# Mutating a nanobody against an MmcQ/YjbR family protein

The surface this nanobody covers is a patch of loops and strands where lysines and an arginine lie among aromatic rings and methionines. It belongs to an MmcQ/YjbR family DNA-binding protein from Bacteroidota.

Target sequence: MTVDDIRSIALKCPHATEDVKWGNDLCFCIAEKMFCVTTLEGEAKTSLKVPDDKFEELCQRPGFIPAPYMARNKWVLIDNSAKLSGKELEGLIKKSYELVKAKLPKKLQEKLK

Starting nanobody sequence: DVQLVESGGGLVQPGGSLRLSCAASGFTDNIAIMSWFRQAPGKEREFIGAIFWDGDKTYYADSEKGRFTISRDNSKNTLYLQMNSLRPEDTAVYYCAADEWPGDASGSGYDYWGQGTLVTVSS

Predicted complex (target, then binder):
Amino acid sequence: MTVDDIRSIALKCPHATEDVKWGNDLCFCIAEKMFCVTTLEGEAKTSLKVPDDKFEELCQRPGFIPAPYMARNKWVLIDNSAKLSGKELEGLIKKSYELVKAKLPKKLQEKLK
Amino acid sequence: DVQLVESGGGLVQPGGSLRLSCAASGFTDNIAIMSWFRQAPGKEREFIGAIFWDGDKTYYADSEKGRFTISRDNSKNTLYLQMNSLRPEDTAVYYCAADEWPGDASGSGYDYWGQGTLVTVSS
């Protein structure tokens, strides 16, 4: 997976925005909340939120680890050693988006459909 | 809900030091990051820096010159700002903020804010 792969998927999410934040990471946001972040240097390392009941299972896969500093919030980090299809990557990014959006105030969620 | 209460502000002479505290209480399970901001009279709120809840990793504003240090005490859910070599332009209300993961650490997208504590640097 490449930064361009991540970017193309994340920006398809309705109302998603991108910016370089947090040192030198490319951040994808909905309503100013991150749902996907990837490094701009070296190997692409991508962090995203996963469902609580999938977290442990995903972290047992090669190339998936609990995201540093974010594991208590059920974020995983995916590196280039991970074996996943572009379709699976798309599913993970879109699911992260939905999970983050679902935590927004309901009034705001309606505006972001 | 999370409640944040800042303390430790006051009057200090130029060149002096001050340590601010921010006590977090309530349902902190979803907090991943805590941050310090300040707002001088008539100015926009300015990001100082942030620290992760589960570690000692910090981010500082690009404009930060190394006079301020952010730390926290896990056992007391307390965020600190150590300010050294204070200058009159550091006079501001200082706020702490907390969130799971704001898209812009320097923005106003944090869910939780304290009431602020006033720091005045004056001879």

Residues are numbered sequentially along each chain, not by an antibody scheme. Every structure here, and every rise, fall or lack of change in binding, is computed rather than measured.

At the start, the binder's CDR1 loop hydrogen-bonds through its backbone to target Arg72 and Asn73. CDR2 lies against target Tyr69, Arg72 and Trp22, while CDR3 reaches across target Lys21, Trp22 and the stretch from Glu32 to Met34. Each mutant is built on and compared with the current lead, the best design so far.

## The contacts around target Tyr69, Arg72 and Lys33

The first mutant, p.Lys57Leu, replaces a CDR2 lysine that rests against target Tyr69. Computed binding goes down, and the complex can no longer be modelled reliably. A long, flexible lysine may lie along the ring more comfortably than a branched leucine.

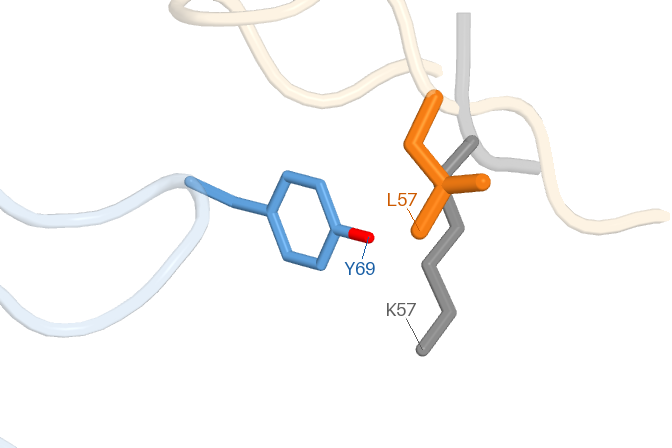
The p.Lys57Leu site beside target Tyr69, with the old side chain in gray, the new one in orange and the target in blue. In every panel, a dashed line is a polar contact in that particular model; the text counts only contacts that most of the models share.

In CDR1, p.Asp29Glu lengthens a residue whose backbone hydrogen-bonds to target Arg72. Computed binding holds steady, and the lead keeps aspartate. Glutamate makes the same bond, which probably depends little on side-chain length.

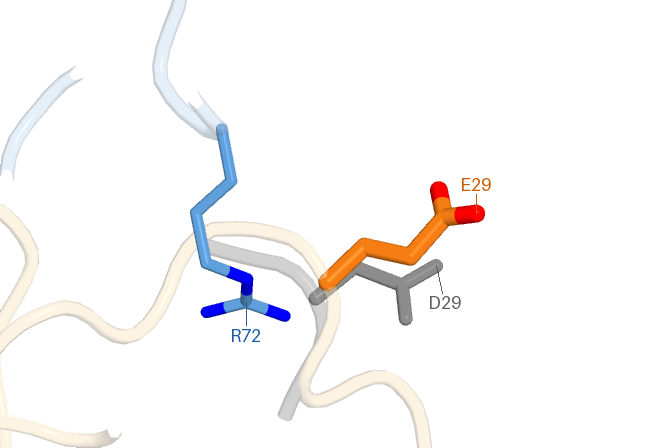
The p.Asp29Glu site with target Arg72.

The next mutant combines p.Phe52Leu, p.Gly55Ile, p.Asp99Glu and p.Gly103Leu. Binder Phe52 leans on target Tyr69, which binder Gly55 only grazes. In CDR3, Asp99 forms a salt bridge with target Lys33, and Gly103 shares a backbone hydrogen bond with target Glu32. Together the mutations lower computed binding. No dependable placement of the binder emerges, and the loss cannot be assigned to any one change.

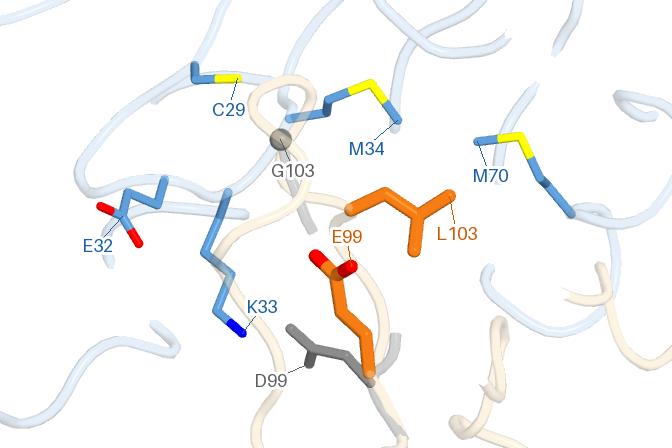
The p.Gly103Leu and p.Asp99Glu sites, laid onto the earlier pose, near target Glu32, Lys33 and Met34.

## CDR3 and the patch around target Met34

Mutation p.Trp101Phe shrinks a CDR3 residue that touches target Trp22, Met34, Met70 and Trp75 and pairs its backbone with that of Met34. Computed binding goes up, and this mutant becomes the current lead. Phenylalanine keeps the backbone bond and most of the packing, exchanging target Trp22 for Asn73. The smaller ring may fit this largely hydrophobic patch more easily.

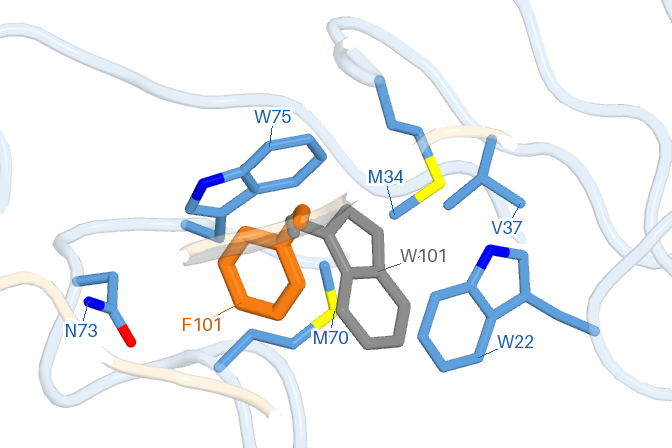
The p.Trp101Phe site among target Trp22, Met34, Val37, Met70, Asn73 and Trp75.

With p.Asp99Trp, an aromatic ring replaces the carboxylate paired with target Lys33. Computed binding falls sharply, and the binder's position becomes uncertain. Lost charge pairing and added bulk are both plausible causes.

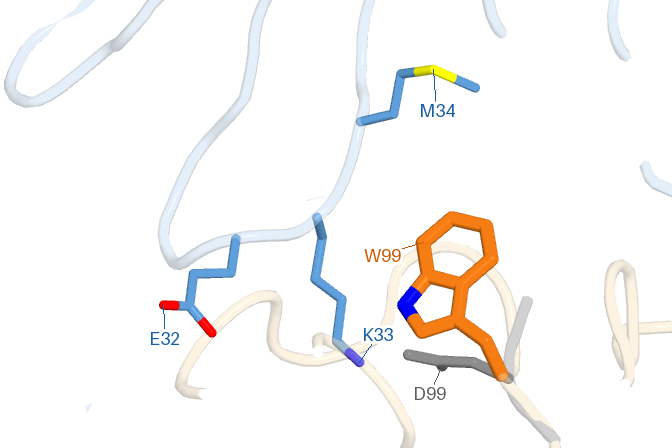
The p.Asp99Trp site, laid onto the earlier pose, with target Glu32, Lys33 and Met34.

Another mutant brings together p.Asp54Glu, p.Phe101Gln, p.Pro102Leu and p.Ala105Pro. In the current lead, binder Asp54 only brushes target Tyr69 and Arg72, and binder Phe101 occupies the Met34 patch. Binder Pro102 and Ala105 lie against target Trp22, to which Pro102 also makes a backbone hydrogen bond. Computed binding rises, and all four mutations are carried forward.

The loop contacts rearrange. Binder Leu102 takes over the backbone bond to target Met34 and the packing against Met34 and Met70. Binder Gln101 now lies along target Lys33, Val100 and Lys103, hydrogen-bonding to the Val100 backbone, while binder Pro105 stays on target Trp22. In CDR2, Glu54 meets target Tyr69 and Ala71 and bonds to the backbone of Ala71 and Arg72. Binder Ala32 also gains contact with target Met70.

These gains seem to outweigh the loss of binder Glu100's salt bridges to target Lys49 and Lys103, and of binder Asn30's bond to that same Lys103. No single mutation can take the credit.

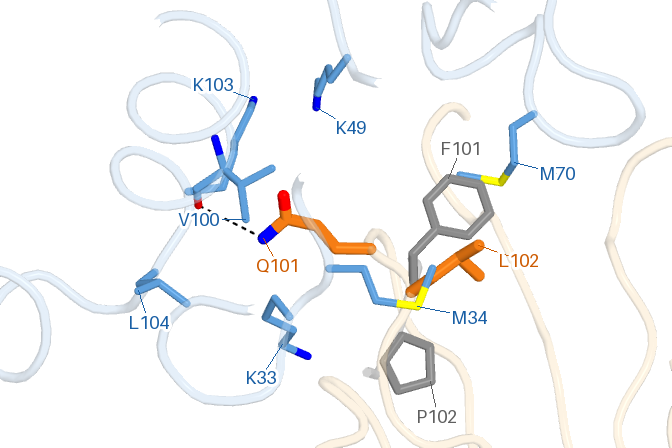
The p.Phe101Gln and p.Pro102Leu sites with target Lys33, Met34, Met70, Val100 and Lys103.

Next come p.Lys57Tyr, p.Leu102Pro, p.Asp104Asn and p.Ser106Thr in one mutant. Binder Lys57 contacts target Tyr69, Leu102 sits on target Met34 and Met70, Asp104 touches target Lys21, and Ser106 has no lasting partner. The combination sends computed binding down. The new residues keep much the same contacts, while binder Asn104 adds a backbone bond with target Glu32 and binder Pro105 reaches target Lys21. Binder Thr28 loses its bond to target Arg72, but the contacts do not clearly explain the decline.

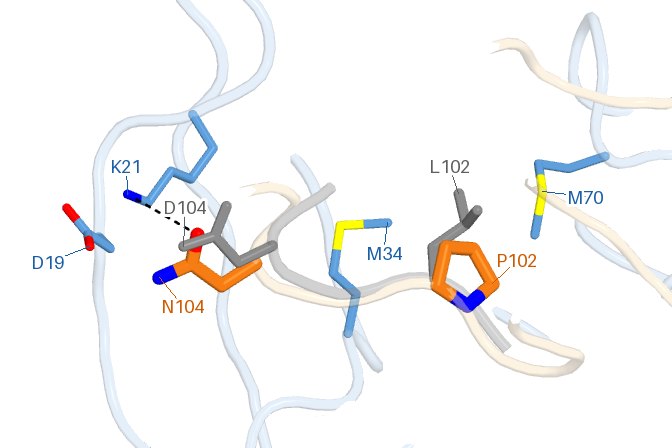
The p.Leu102Pro and p.Asp104Asn sites with target Asp19, Lys21, Met34 and Met70.

Mutation p.Gln101Tyr replaces the glutamine that runs beside target Lys33 and Lys103 and bonds to the backbone of target Val100. The result is a steep drop in computed binding. Tyrosine adds contact with target Lys49 and hydrogen bonds with target Met34 and Lys103, but loses the Val100 bond. Aromatic residues served here earlier, so a ring may be harder to accommodate now that binder Leu102 occupies the neighbouring patch. More contacts need not mean a better fit.

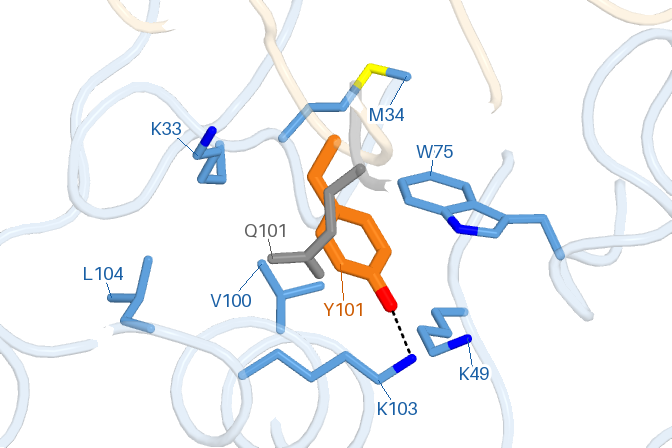
The p.Gln101Tyr site with target Lys33, Met34, Lys49, Val100 and Lys103.

Farther along CDR3, p.Asp111Gly removes another salt bridge to target Lys33. Computed binding is essentially unchanged, and the current lead stays. Glycine finds no stable partner, which suggests that this bridge contributes little while binder Asp99 remains.

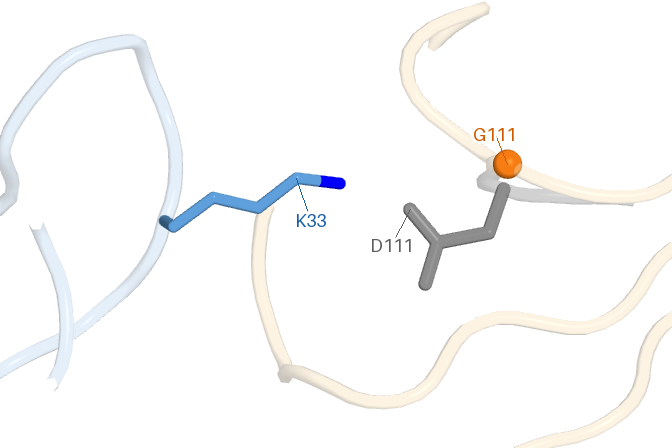
The p.Asp111Gly site with target Lys33.

## The target loop from Tyr69 to Arg72

In CDR2, p.Trp53Tyr changes the ring lying against target Arg72. Computed binding stays about level, so tryptophan is retained. Tyrosine makes the same contact, and either flat ring appears adequate beside the arginine.

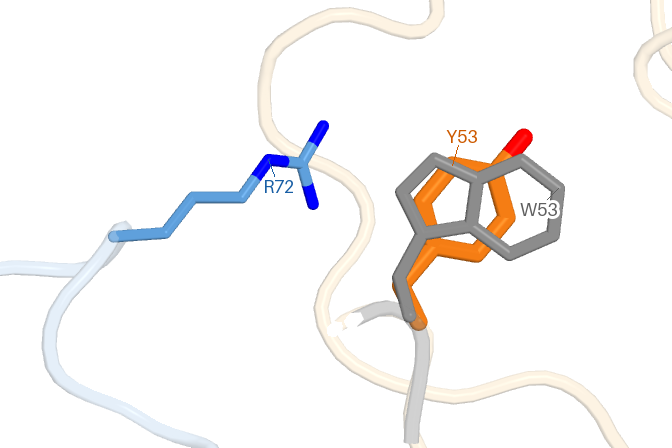
The p.Trp53Tyr site with target Arg72.

Mutation p.Leu102Gly strips the side chain from the residue that covers target Met34 and Met70 and bonds to the Met34 backbone. Computed binding goes down a long way. Glycine hardly reaches Met34, and the backbone bond disappears. Some contacts form elsewhere, but binder Trp53 leaves target Arg72, and binder Glu54 and Gln101 lose their bonds to target Ala71 and Val100, respectively. A nonpolar side chain here probably anchors the loop and helps position the rest of the interface.

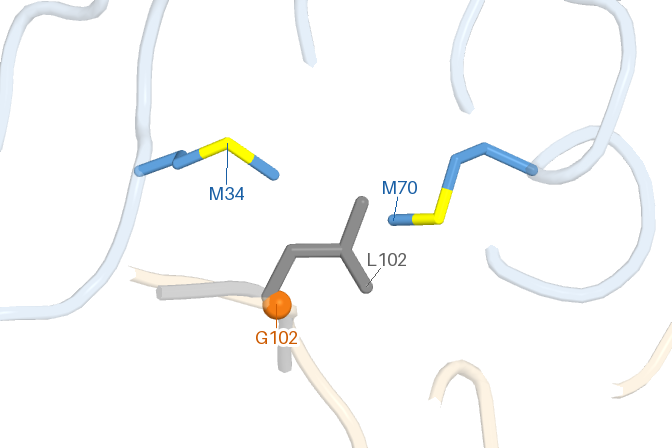
The p.Leu102Gly site with target Met34 and Met70.

With p.Glu54Leu, a hydrocarbon replaces the glutamate that touches target Tyr69 and Ala71 and bonds to the backbone of Ala71 and Arg72. This lowers computed binding. Leucine settles against Arg72, and binder Trp53 loses its contact there. The likely cost is the hydrogen bonding, since a carboxylate can accept bonds from backbone amides and a leucine side chain cannot.

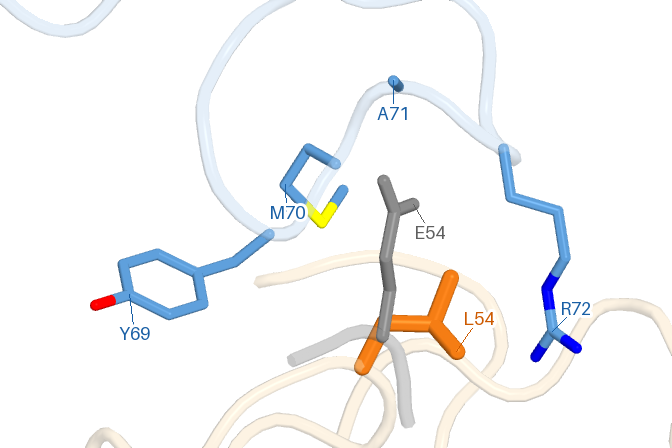
The p.Glu54Leu site with target Tyr69, Met70, Ala71 and Arg72.

Next door, p.Gly55Thr adds a side chain where glycine only skims target Tyr69. Computed binding drops markedly. Threonine now rests on Tyr69, but binder Glu54 loses that contact, and binder Thr28 and Trp53 lose theirs with target Arg72. Glycine may permit a turn or close approach that a branched residue disturbs, which would also fit the earlier mutant containing isoleucine here.

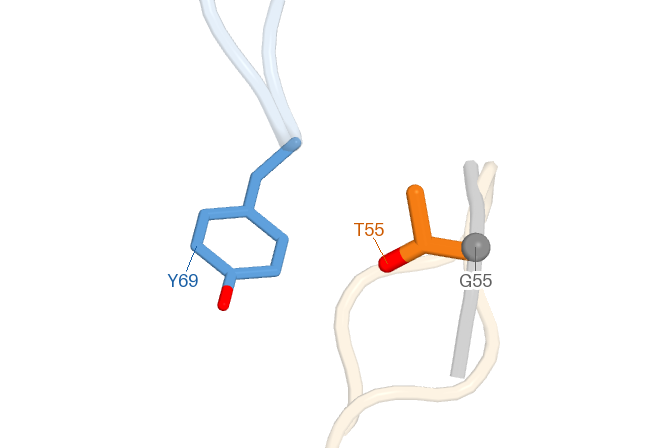
The p.Gly55Thr site with target Tyr69.

## Around target Trp22, Lys33 and Met70

Mutation p.Pro105Gly removes the CDR3 ring that sits against target Trp22. Computed binding goes down. Glycine leaves Trp22 and makes only faint contact with target Lys21. Although new contacts appear elsewhere, binder Glu54 loses its bonds to the target backbone. Proline probably supplies both a surface for the tryptophan and useful stiffness.

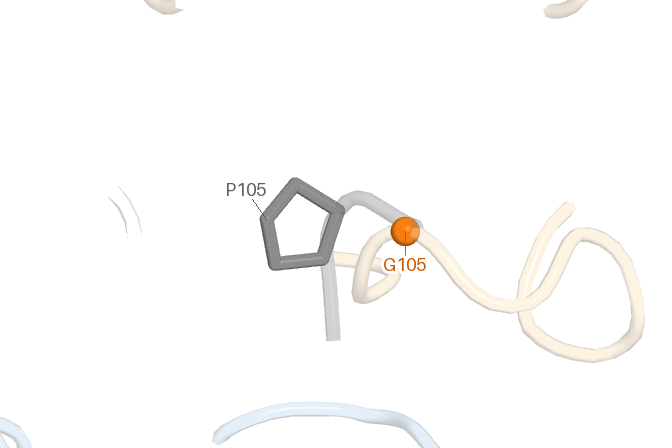
The p.Pro105Gly site, with the old binder laid onto the new pose and no target residue near enough to draw.

On its own, p.Gly103Leu changes a residue whose backbone now hydrogen-bonds to target Trp22. Computed binding increases, making this the current lead. The leucine itself only grazes target Trp22, Glu32, Lys33 and Met34. However, binder Leu102 gains contact with target Trp22 and Trp75, and binder Gly109 bonds to target Glu32, so the benefit may come through loop shape. The same mutation was part of an unfavourable combination on the starting design, showing that a group's outcome does not settle the value of each member.

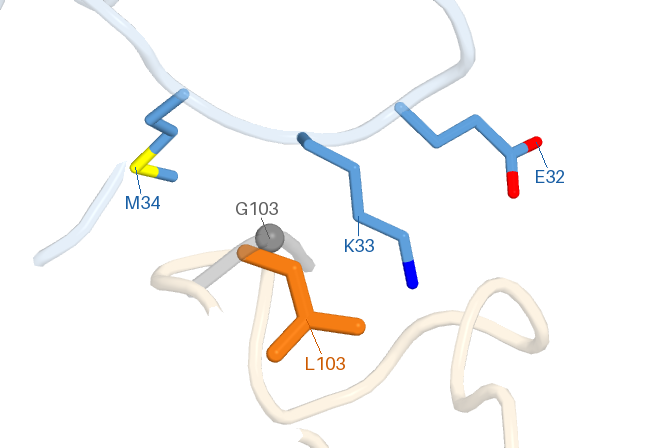
The p.Gly103Leu site with target Glu32, Lys33 and Met34.

In CDR1, p.Ala32Ser adds a hydroxyl to a small residue touching target Met70. Computed binding goes up, and serine joins the current lead. It keeps the Met70 contact, while binder Phe52 parts from target Trp22 and binder Gly109 loses its bond to target Glu32. These contacts do not account for the gain.

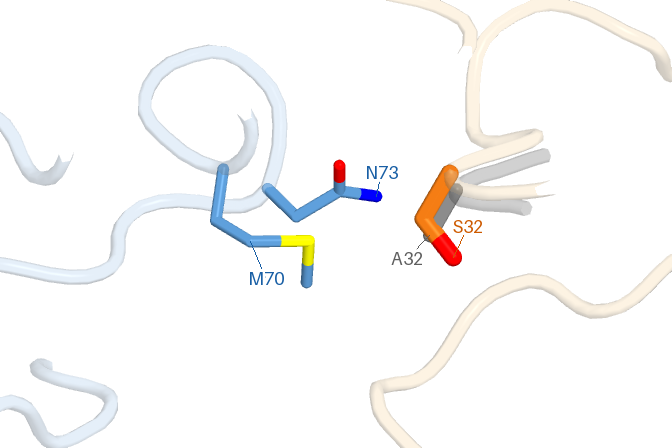
The p.Ala32Ser site with target Met70 and Asn73.

Mutation p.Tyr110Ile replaces a CDR3 tyrosine that has only glancing contact with target Lys33. Computed binding falls steeply. Isoleucine is just as peripheral, but binder Ser32 and Phe52 leave target Met70, and binder Glu54 leaves target Tyr69. New bonds join binder Ser32 to target Asn73 and binder Gln101 to target Met34. Such scattered changes suggest that the tyrosine supports the binder's own loop structure.

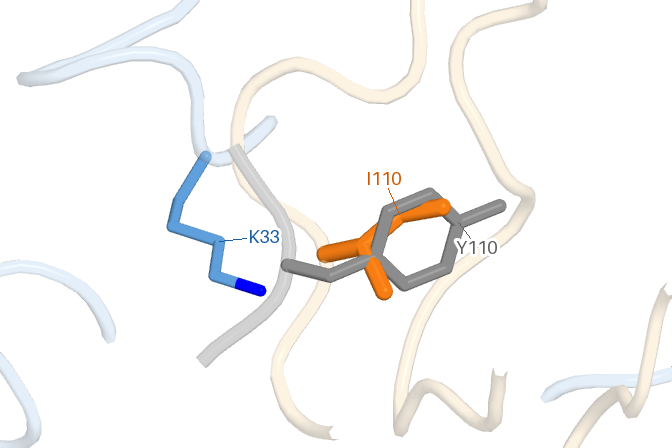
The p.Tyr110Ile site with target Lys33.

## The interface as a whole

The best design is the lead obtained with p.Ala32Ser, which also carries p.Asp54Glu, p.Trp101Gln (by way of phenylalanine), p.Pro102Leu, p.Gly103Leu and p.Ala105Pro. Its computed binding is far above that of the start, and its interface is predicted with confidence.

Final nanobody sequence: DVQLVESGGGLVQPGGSLRLSCAASGFTDNISIMSWFRQAPGKEREFIGAIFWEGDKTYYADSEKGRFTISRDNSKNTLYLQMNSLRPEDTAVYYCAADEQLLDPSGSGYDYWGQGTLVTVSS

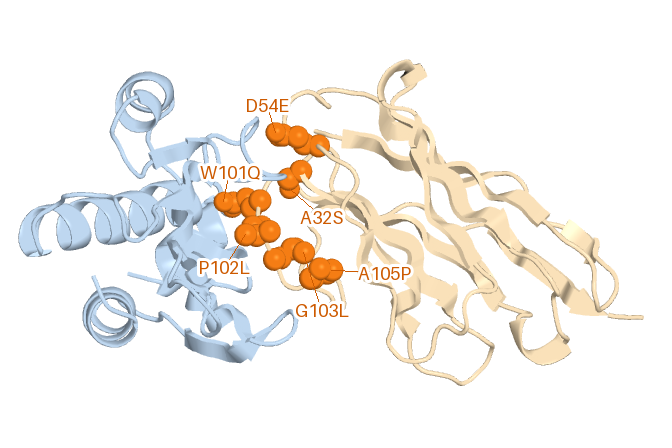
The whole final complex, with the target in pale blue, the binder in pale orange and the side chains that differ from the start as orange spheres.

Against this target, the predictions favor a nonpolar anchor such as leucine at binder position 102, covering target Met34, Met70 and Trp75 while pairing with the Met34 backbone. Around it in CDR3, they favor glutamine at 101 reaching the backbone of target Val100, leucine at 103, proline at 105 against target Trp22, and aspartate at 99 facing target Lys33.

Along the target loop from Tyr69 to Asn73, the favored binder combines CDR1 backbone hydrogen bonds with serine at 32, a hydrogen-bonding glutamate at 54 and lysine at 57. Glutamate at 29, tyrosine at 53 and glycine at 111 make little predicted difference.

The predictions argue against glycine at binder positions 102 and 105, leucine at 54 or 57, tryptophan at 99, and tyrosine at 101 beside Leu102. They also favor keeping binder Gly55 and Tyr110, which scarcely meet the target yet appear to hold the contacting loops in shape.